The target was the GGDEF domain of DgcF, a probable diguanylate cyclase from Escherichia coli. The site was a largely hydrophobic patch of strands, bordered by helical residues and by loops offering polar groups and a tyrosine ring. The binder was a nanobody that approached it with all three complementarity-determining regions (CDRs).

Target sequence: QHLTVMLLDIDYFKSINDNYGHECGDKVLSVFARHIQKIVGDKGLVARMGGEEFAVAVPSVNPVDGLLMAEKIRKGVELQPFTWQQKTLYLTVSIGVGSGRASYLTLTDDFNKLMVEADTCLYRSKKDGRNRTSTMRY

Starting nanobody sequence: QLQLVESGGGLVQAGGSMRLSCAASGSVDDFVSGWHRQAPGKQRELVAAIFASETNYDDSVKGRFTISRDNTKNTVYLQMNSLKVEDTAVYYCARLVLGRRGAKTYWGQGTQVTVSS

Computed backbone of the complex, before any changes:
């Protein structure tokens, strides 16, 4: 059985708050959460980890399909402008993906290993210029 | 802290049915919910799990037990049909929750299910 974990971080979120205020930032977070939930559907679970960071966990999804899902989320954010008080904002997201085999008997350990992998890949996405998805398998 | 309240256990005759409930206090973003059981003198074993829309069952209960989730009540259920004496055990609700430093499993106190012949 495969498990895919994603960590997602809204690019330059502090600048959104600084330039447009916390009400705008809160709306951005709400829209972003709804976008992720729409794509993930009932195939997985979405959690907000804090601030502008989100996690997605999807059971029985191989690394290729996991990457495709992450890219669908990223591209959807990039291509869908956000409107605030008659202004158009273009948002992007950086994503790190961890994928591997998991067992319900060891699921907590398996999940936590994949979270570390996803976190490492998220850092790489940010370092490499943001607005991208990274995985260890590529 | 997440608190889990299990209910629905008790005594039942073989062939009967019983529904266990596991309600969580407060709002949770758990990603896996499940039921484990421990018979006297045996190790705790996974009975059923639900992860998003997917379910998983131990072979000994397939076709007889059904796990389900009601997100509006933040409650997970285990419907147990065609009960056998071998199903006698303490049943524990388990919920795996995403936290800031990774995943953590929360356990209920356990509820006794006794199946008499």
């Amino acid at each position: 059985q495969h498990l895919t974990v994603m960590l997602l971080d809204i690019d330059y979120f502090k600048s959104i708050n600084d330039n447009y205020g916390h009400e705008c930032g809160d709306k951005v977070l709400s829209v972003f959460a709804r976008h992720i939930q729409k794509i993930v559907g009932d195939k997985g679970l979405v959690a907000r980890m804090g601030g502008e960071e989100f996690a997605v966990a999807v059971p029985s999804v191989n690394p290729v399909d996991g990457l495709l899902m992450a890219e669908k989320i990223r591209k959807g954010v990039e291509l869908q402008p956000f409107t605030w008080q008659q202004k158009t904002l273009y948002l992007t997201v950086s994503i790190g993906v961890g994928s591997g085999r998991a067992s319900y008997l060891t699921l907590t350990d398996d999940f936590n290993k994949l979270m570390v992998e996803a976190d490492t890949c998220l850092y790489r996405s940010k370092k490499d210029g943001r607005n991208r998805t990274s995985t260890m398998r590529y | 802290q997440l608190q889990l309240v299990e209910s629905g256990g008790g005594l039942v005759q073989a062939g009967g049915s019983m529904r266990l409930s596991c309600a969580a206090s407060g709002s949770v973003d758990d990603f896996v919910s499940g039921w484990h059981r421990q018979a006297p003198g045996k190790q705790r074993e996974l009975v059923a799990a639900i992860f998003a829309s997917e379910t998983n069952y131990d072979d000994s209960v397939k076709g007889r037990f059904t796990i389900s989730r009601d997100n509006t009540k933040n409650t997970v259920y285990l419907q147990m049909n065609s009960l056998k004496v071998e199903d006698t055990a303490v049943y524990y609700c388990a919920r795996l929750v995403l936290g800031r430093r990774g995943a953590k499993t929360y356990w209920g106190q356990g509820t006794q299910v006794t199946v008499s012949s």

All structures and outcomes described here were computed from models of the interface, not measured. Residues are numbered sequentially along each chain, without an antibody numbering scheme. Each candidate carried one substitution in the nanobody and was compared with the parent sequence, meaning the best design up to that point.

## Candidate 1: position 49

The CDR2 substitution p.Ala49Tyr ranked level with the parent sequence and was not kept. Like alanine, tyrosine lay against target Tyr104. Binder His36 gained a hydrogen bond to that residue and binder Leu46 reached target Leu105, but binder Phe31 and Phe51 lost some contact with the target strands. These gains and losses may have cancelled.

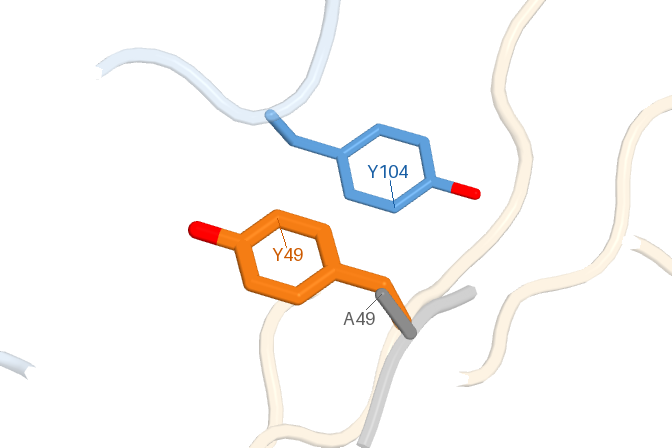
The p.Ala49Tyr substitution beside target Tyr104, with the old side chain in gray, the new one in orange and the target in blue. In every panel, a dashed line is a polar contact in that particular model; a bond that most other predictions lack is treated as absent in the text.

## Candidate 2: position 54

With p.Glu54Asn in CDR2, the design came out far behind in the prediction. Glutamate had rested on target Pro59 and hydrogen-bonded to Ser60, whereas asparagine could not be placed reliably. The shorter, neutral side chain may have been unable to reach this loop.

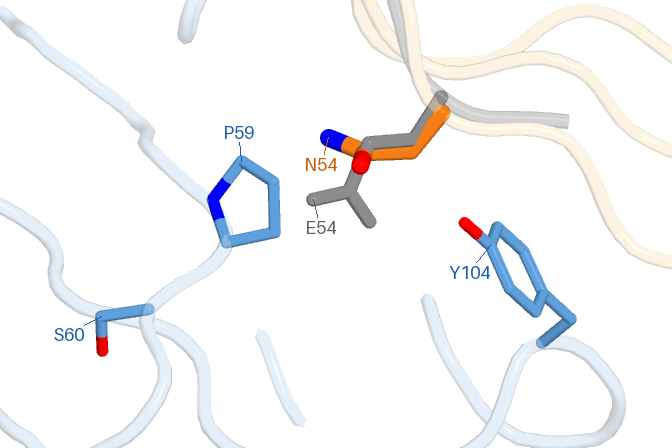
The p.Glu54Asn substitution with target Pro59, Ser60 and Tyr104.

## Candidate 3: position 105

In CDR3, p.Thr105Leu was predicted to impair binding. Threonine had hydrogen-bonded to target Thr108, which leucine, lacking a hydroxyl, only grazed. Binder Arg100 gained a hydrogen bond to the backbone of target Met49, but this apparently did not offset the lost bond and reduced packing on the strands.

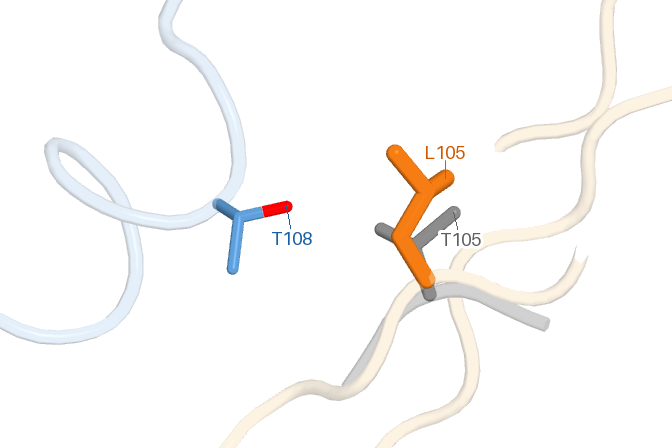
The p.Thr105Leu substitution beside target Thr108.

## Candidate 4: position 52

The candidate carrying p.Ala52Trp in CDR2 ranked far worse. The alanine methyl group had sat against target Gly44 and Pro59, while the position of tryptophan was uncertain. A bulky indole probably could not fit so close to the target backbone.

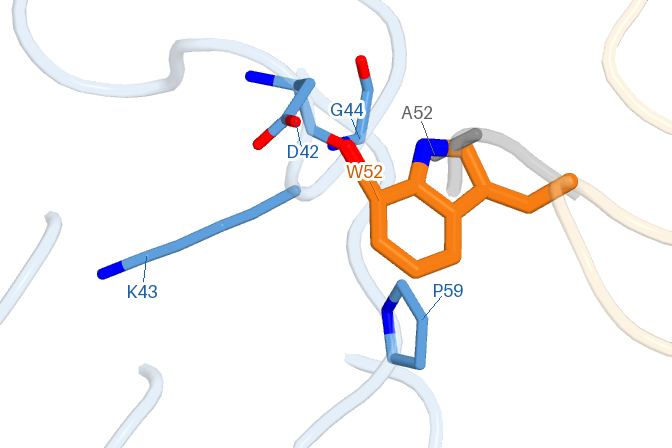
The p.Ala52Trp substitution with target Asp42, Lys43, Gly44 and Pro59.

## Candidate 5: position 52

At the same position, p.Ala52Gly was expected to give a weaker binder. Glycine removed the methyl group that had met target Gly44 and Pro59, and its placement was unreliable. Together with the tryptophan result, this suggested a space suited to a small side chain, although added loop flexibility may also have mattered.

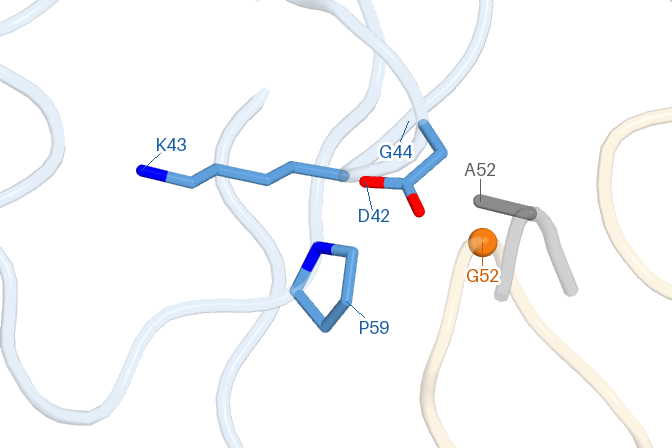
The p.Ala52Gly substitution with target Asp42, Lys43, Gly44 and Pro59.

## Candidate 6: position 51

The CDR2 substitution p.Phe51Leu ranked worse. The phenyl ring had bridged target Leu3, Leu45, Ala57, Pro59 and Tyr104, whereas leucine had no well-defined position. Although still hydrophobic, it was probably too small to span this patch.

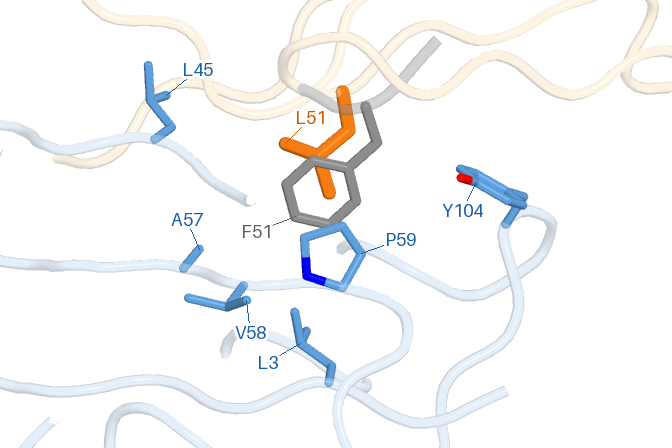
The p.Phe51Leu substitution among target Leu3, Leu45, Ala57, Pro59 and Tyr104.

## Candidate 7: position 103

Introducing p.Ala103Tyr into CDR3 was predicted to impair binding severely. Alanine had lain against target Phe111 while its backbone hydrogen-bonded to Asn112. Tyrosine could not be located with confidence, and such a close backbone approach may have left no room for a ring.

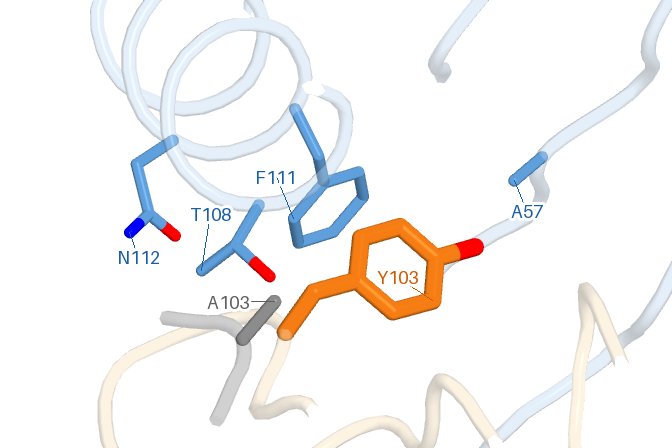
The p.Ala103Tyr substitution with target Ala57, Thr108, Phe111 and Asn112.

## Candidate 8: position 51

The p.Phe51Met candidate came out behind in the prediction. Methionine found no dependable placement in the hydrophobic patch around target Leu45, Ala57 and Tyr104. Its flexible chain, like the branched one of leucine, seemed a poor replacement for a broad, rigid ring.

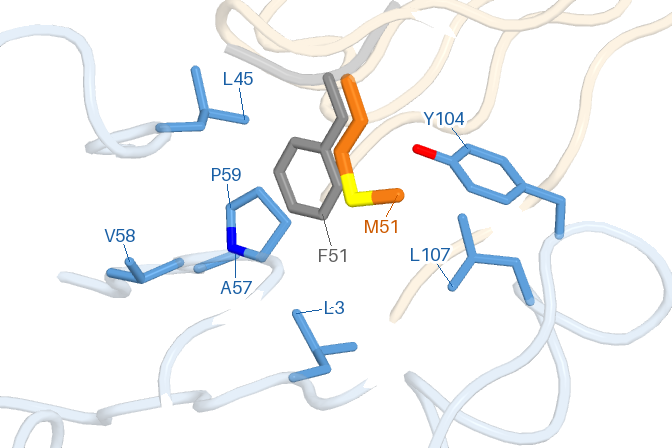
The p.Phe51Met substitution among target Leu3, Leu45, Ala57, Pro59 and Tyr104.

## Candidate 9: position 28

In CDR1, p.Val28Gly ranked better, and this candidate became the parent sequence. Neither valine nor glycine made a persistent contact with the target, so direct contacts did not explain the gain. Glycine permits backbone angles that valine disfavors, which might have let the loop settle differently.

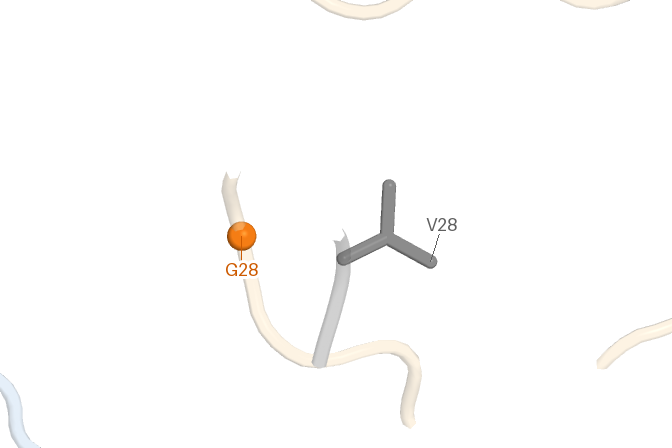
The p.Val28Gly substitution, with no target residue close enough to be drawn.

## Candidate 10: position 54

On the new parent sequence, p.Glu54Thr was expected to weaken binding. Threonine only brushed target Pro59 and Tyr104 and lost the hydrogen bond to Ser60, while binder Phe31 and Leu96 lost contact with target Phe111. As with asparagine, the result pointed to a need for the length or charge of glutamate.

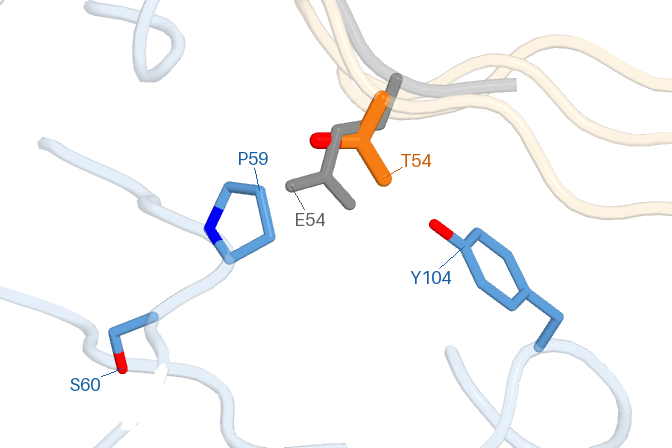
The p.Glu54Thr substitution with target Pro59, Ser60 and Tyr104.

## Candidate 11: position 51

Tried again with binder Gly28 present, p.Phe51Leu ranked far worse. In this parent sequence the ring reached target Phe111 as well as its earlier partners, and leucine again could not be placed reliably. The preference for phenylalanine thus held in both backgrounds.

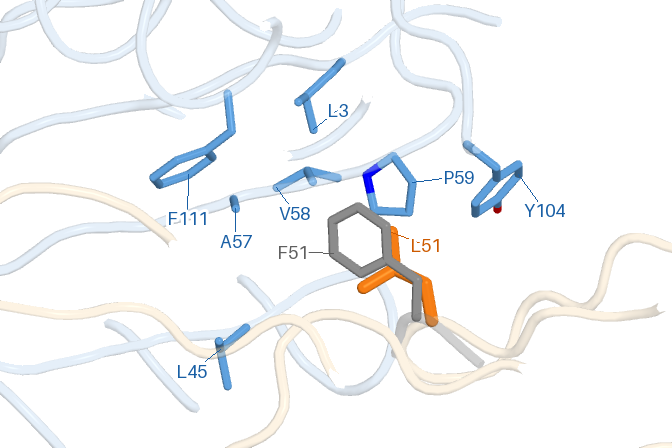
The p.Phe51Leu substitution among target Leu3, Leu45, Ala57, Pro59, Tyr104 and Phe111.

## Candidate 12: position 100

The CDR3 substitution p.Arg100Phe came out behind in the prediction. Arginine had hydrogen-bonded to the backbone of target Met49 and lain against Gly50. Phenylalanine, whose side chain has no donor group, made only glancing contact with Met49. Exposed backbone at this edge probably suited a long polar side chain better.

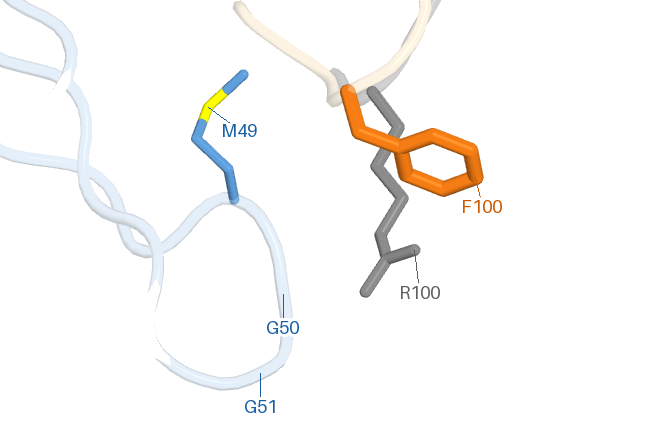
The p.Arg100Phe substitution beside target Met49, Gly50 and Gly51.

## Candidate 13: position 105

With p.Thr105Ser, the nanobody was expected to be a weaker binder. Serine retained a hydroxyl yet lost the hydrogen bond to target Thr108. Contacts also shifted in CDR1, where binder Asp30 engaged target Leu45 and Ala47 in place of binder Phe31. Since neither leucine nor serine kept the bond, threonine may have supplied both the hydroxyl and the branching that oriented it.

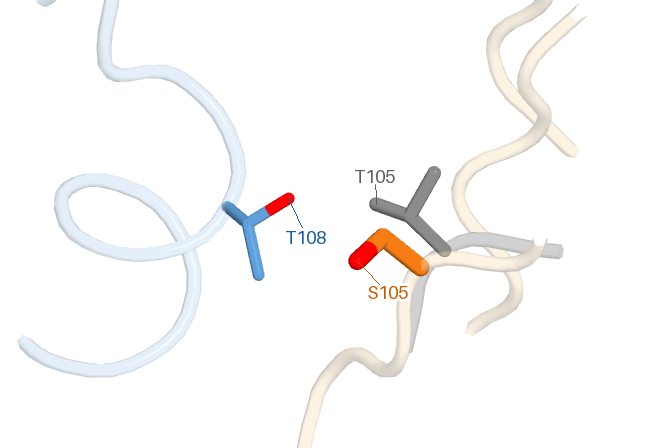
The p.Thr105Ser substitution beside target Thr108.

## Candidate 14: position 31

In CDR1, p.Phe31Trp left the ranking essentially unchanged and was not retained. Phenylalanine had contacted target Leu45, Ala47, Ala57 and Phe111. Tryptophan gave up Phe111 but spread to target Val46, Ala55 and Val56. Meanwhile, binder Ser53 lost its backbone-to-backbone hydrogen bond with target Asp42, perhaps offsetting the wider coverage.

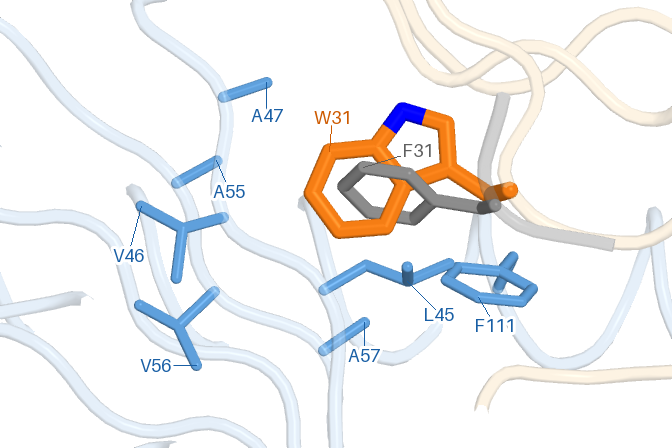
The p.Phe31Trp substitution with target Leu45, Val46, Ala47, Ala55, Val56, Ala57 and Phe111.

## Candidate 15: position 98

The p.Leu98Ala candidate came out about even in the prediction, and the parent sequence stood. At this CDR3 position, leucine had touched target Met115, whereas alanine met Phe111. One nonpolar contact replaced another, suggesting that the bulk of leucine was dispensable.

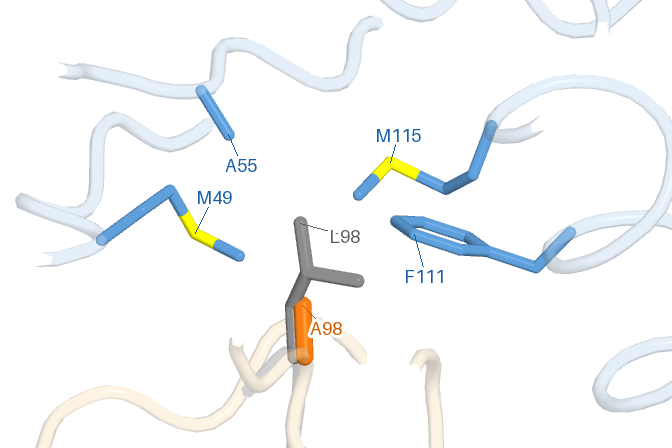
The p.Leu98Ala substitution with target Met49, Ala55, Phe111 and Met115.

## Candidate 16: position 31

The substitution p.Phe31Ala was predicted to improve binding and was carried forward. Alanine merely skimmed target Leu45, giving up the ring's contacts with Ala47, Ala57 and Phe111, so the contacts alone did not account for the gain. One possibility was that a large residue here, whether phenylalanine or tryptophan, crowded the patch also used by binder Phe51.

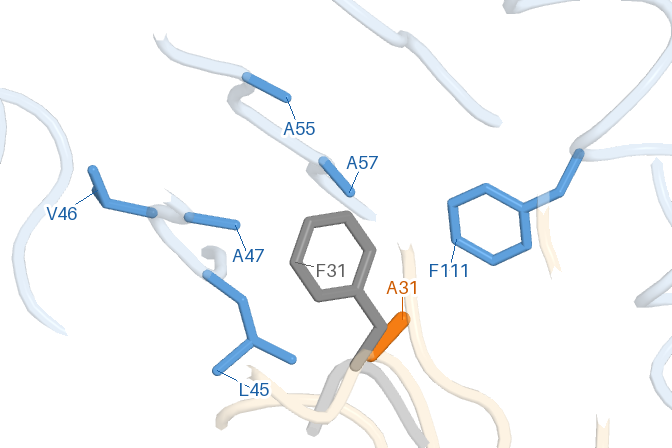
The p.Phe31Ala substitution with target Leu45, Ala47, Ala57 and Phe111.

## Candidate 17: position 49

Against the parent sequence bearing Gly28 and Ala31, p.Ala49Val ranked worse. Valine kept the contact with target Tyr104, while binder Arg100 lost its packing against target Met49. Size alone was an unlikely cause, because tyrosine had been tolerated, albeit in an earlier background. Branching next to the backbone may have been the difficulty.

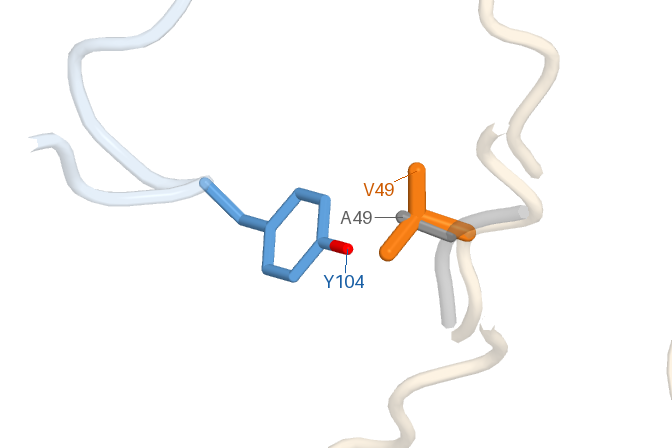
The p.Ala49Val substitution beside target Tyr104.

## Candidate 18: position 56

In CDR2, p.Asn56Met made no appreciable difference to predicted binding and was not adopted. Both side chains rested against target Tyr104, and binder Ala52 gained a contact with target Lys43. This side of the tyrosine appeared to accept a polar or a nonpolar neighbor.

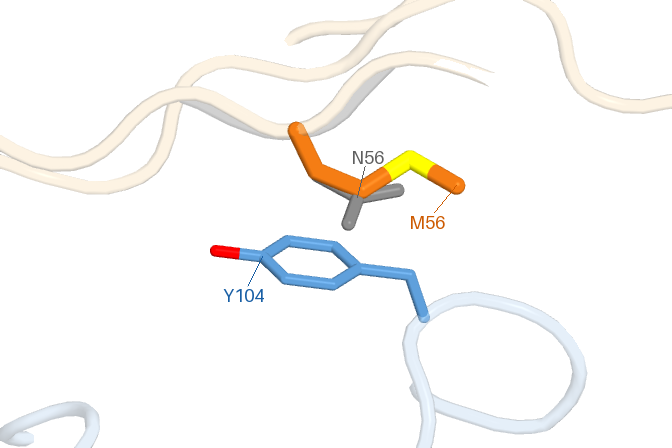
The p.Asn56Met substitution beside target Tyr104.

## Candidate 19: position 99

The CDR3 substitution p.Gly99Glu came out slightly ahead in the prediction and was kept. Like glycine, glutamate made only marginal contact with target Met49 and Met115, and binder Arg100 lost its packing against Met49. No new interaction explained the small gain, which might have reflected a less flexible loop.

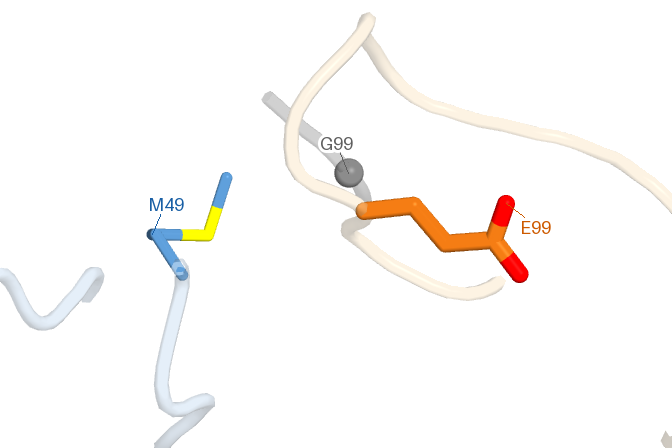
The p.Gly99Glu substitution beside target Met49.

## The resulting design and its interface

The best design overall was p.Val28Gly/p.Phe31Ala/p.Gly99Glu. It ranked far better than the starting nanobody, although its interface was predicted with only moderate confidence.

Final nanobody sequence: QLQLVESGGGLVQAGGSMRLSCAASGSGDDAVSGWHRQAPGKQRELVAAIFASETNYDDSVKGRFTISRDNTKNTVYLQMNSLKVEDTAVYYCARLVLERRGAKTYWGQGTQVTVSS

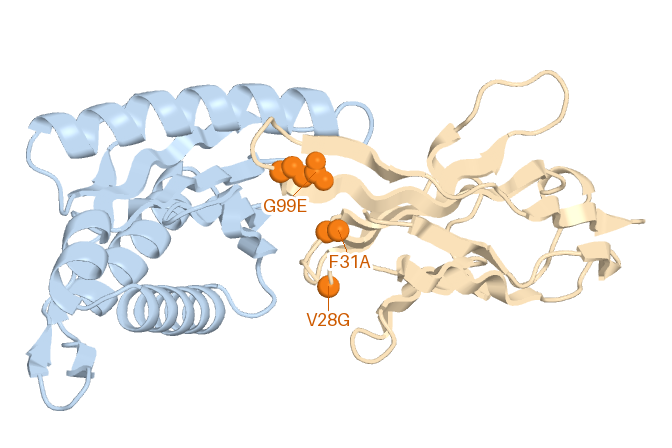
The whole final complex, with the target in pale blue, the binder in pale orange and the side chains that differ from the start as orange spheres.

The predictions favored a binder anchored through CDR2. Position 51 was best served by phenylalanine, whose ring covered the hydrophobic patch from target Leu3, Leu45 and Ala57 to Pro59, Tyr104 and Phe111. Beside it, binder position 52 favored a small methyl side chain against target Gly44, and position 54 a long acidic one, which in the final model hydrogen-bonded to target Ser60 and Tyr104. Binder Ser53 bonded to the backbone of target Asp42, and binder Val32, Leu46 and Leu96 added nonpolar contacts, although none of these was varied.

In CDR3, the predictions favored a small Ala103 against target Phe111 and Asn112, Thr105 as a partner for target Thr108, and arginine over phenylalanine at position 100. Binder positions 56 and 98 tolerated the alternatives tried. The gains came from residues that ended up with little or no target contact: small ones at positions 28 and 31 and, slightly, glutamate at 99. The changes to avoid in the binder, according to the predictions, were large rings at 52 or 103, glycine at 52, leucine or methionine at 51, shorter neutral residues at 54, valine at 49, and replacements at 105 that gave up its hydrogen bond.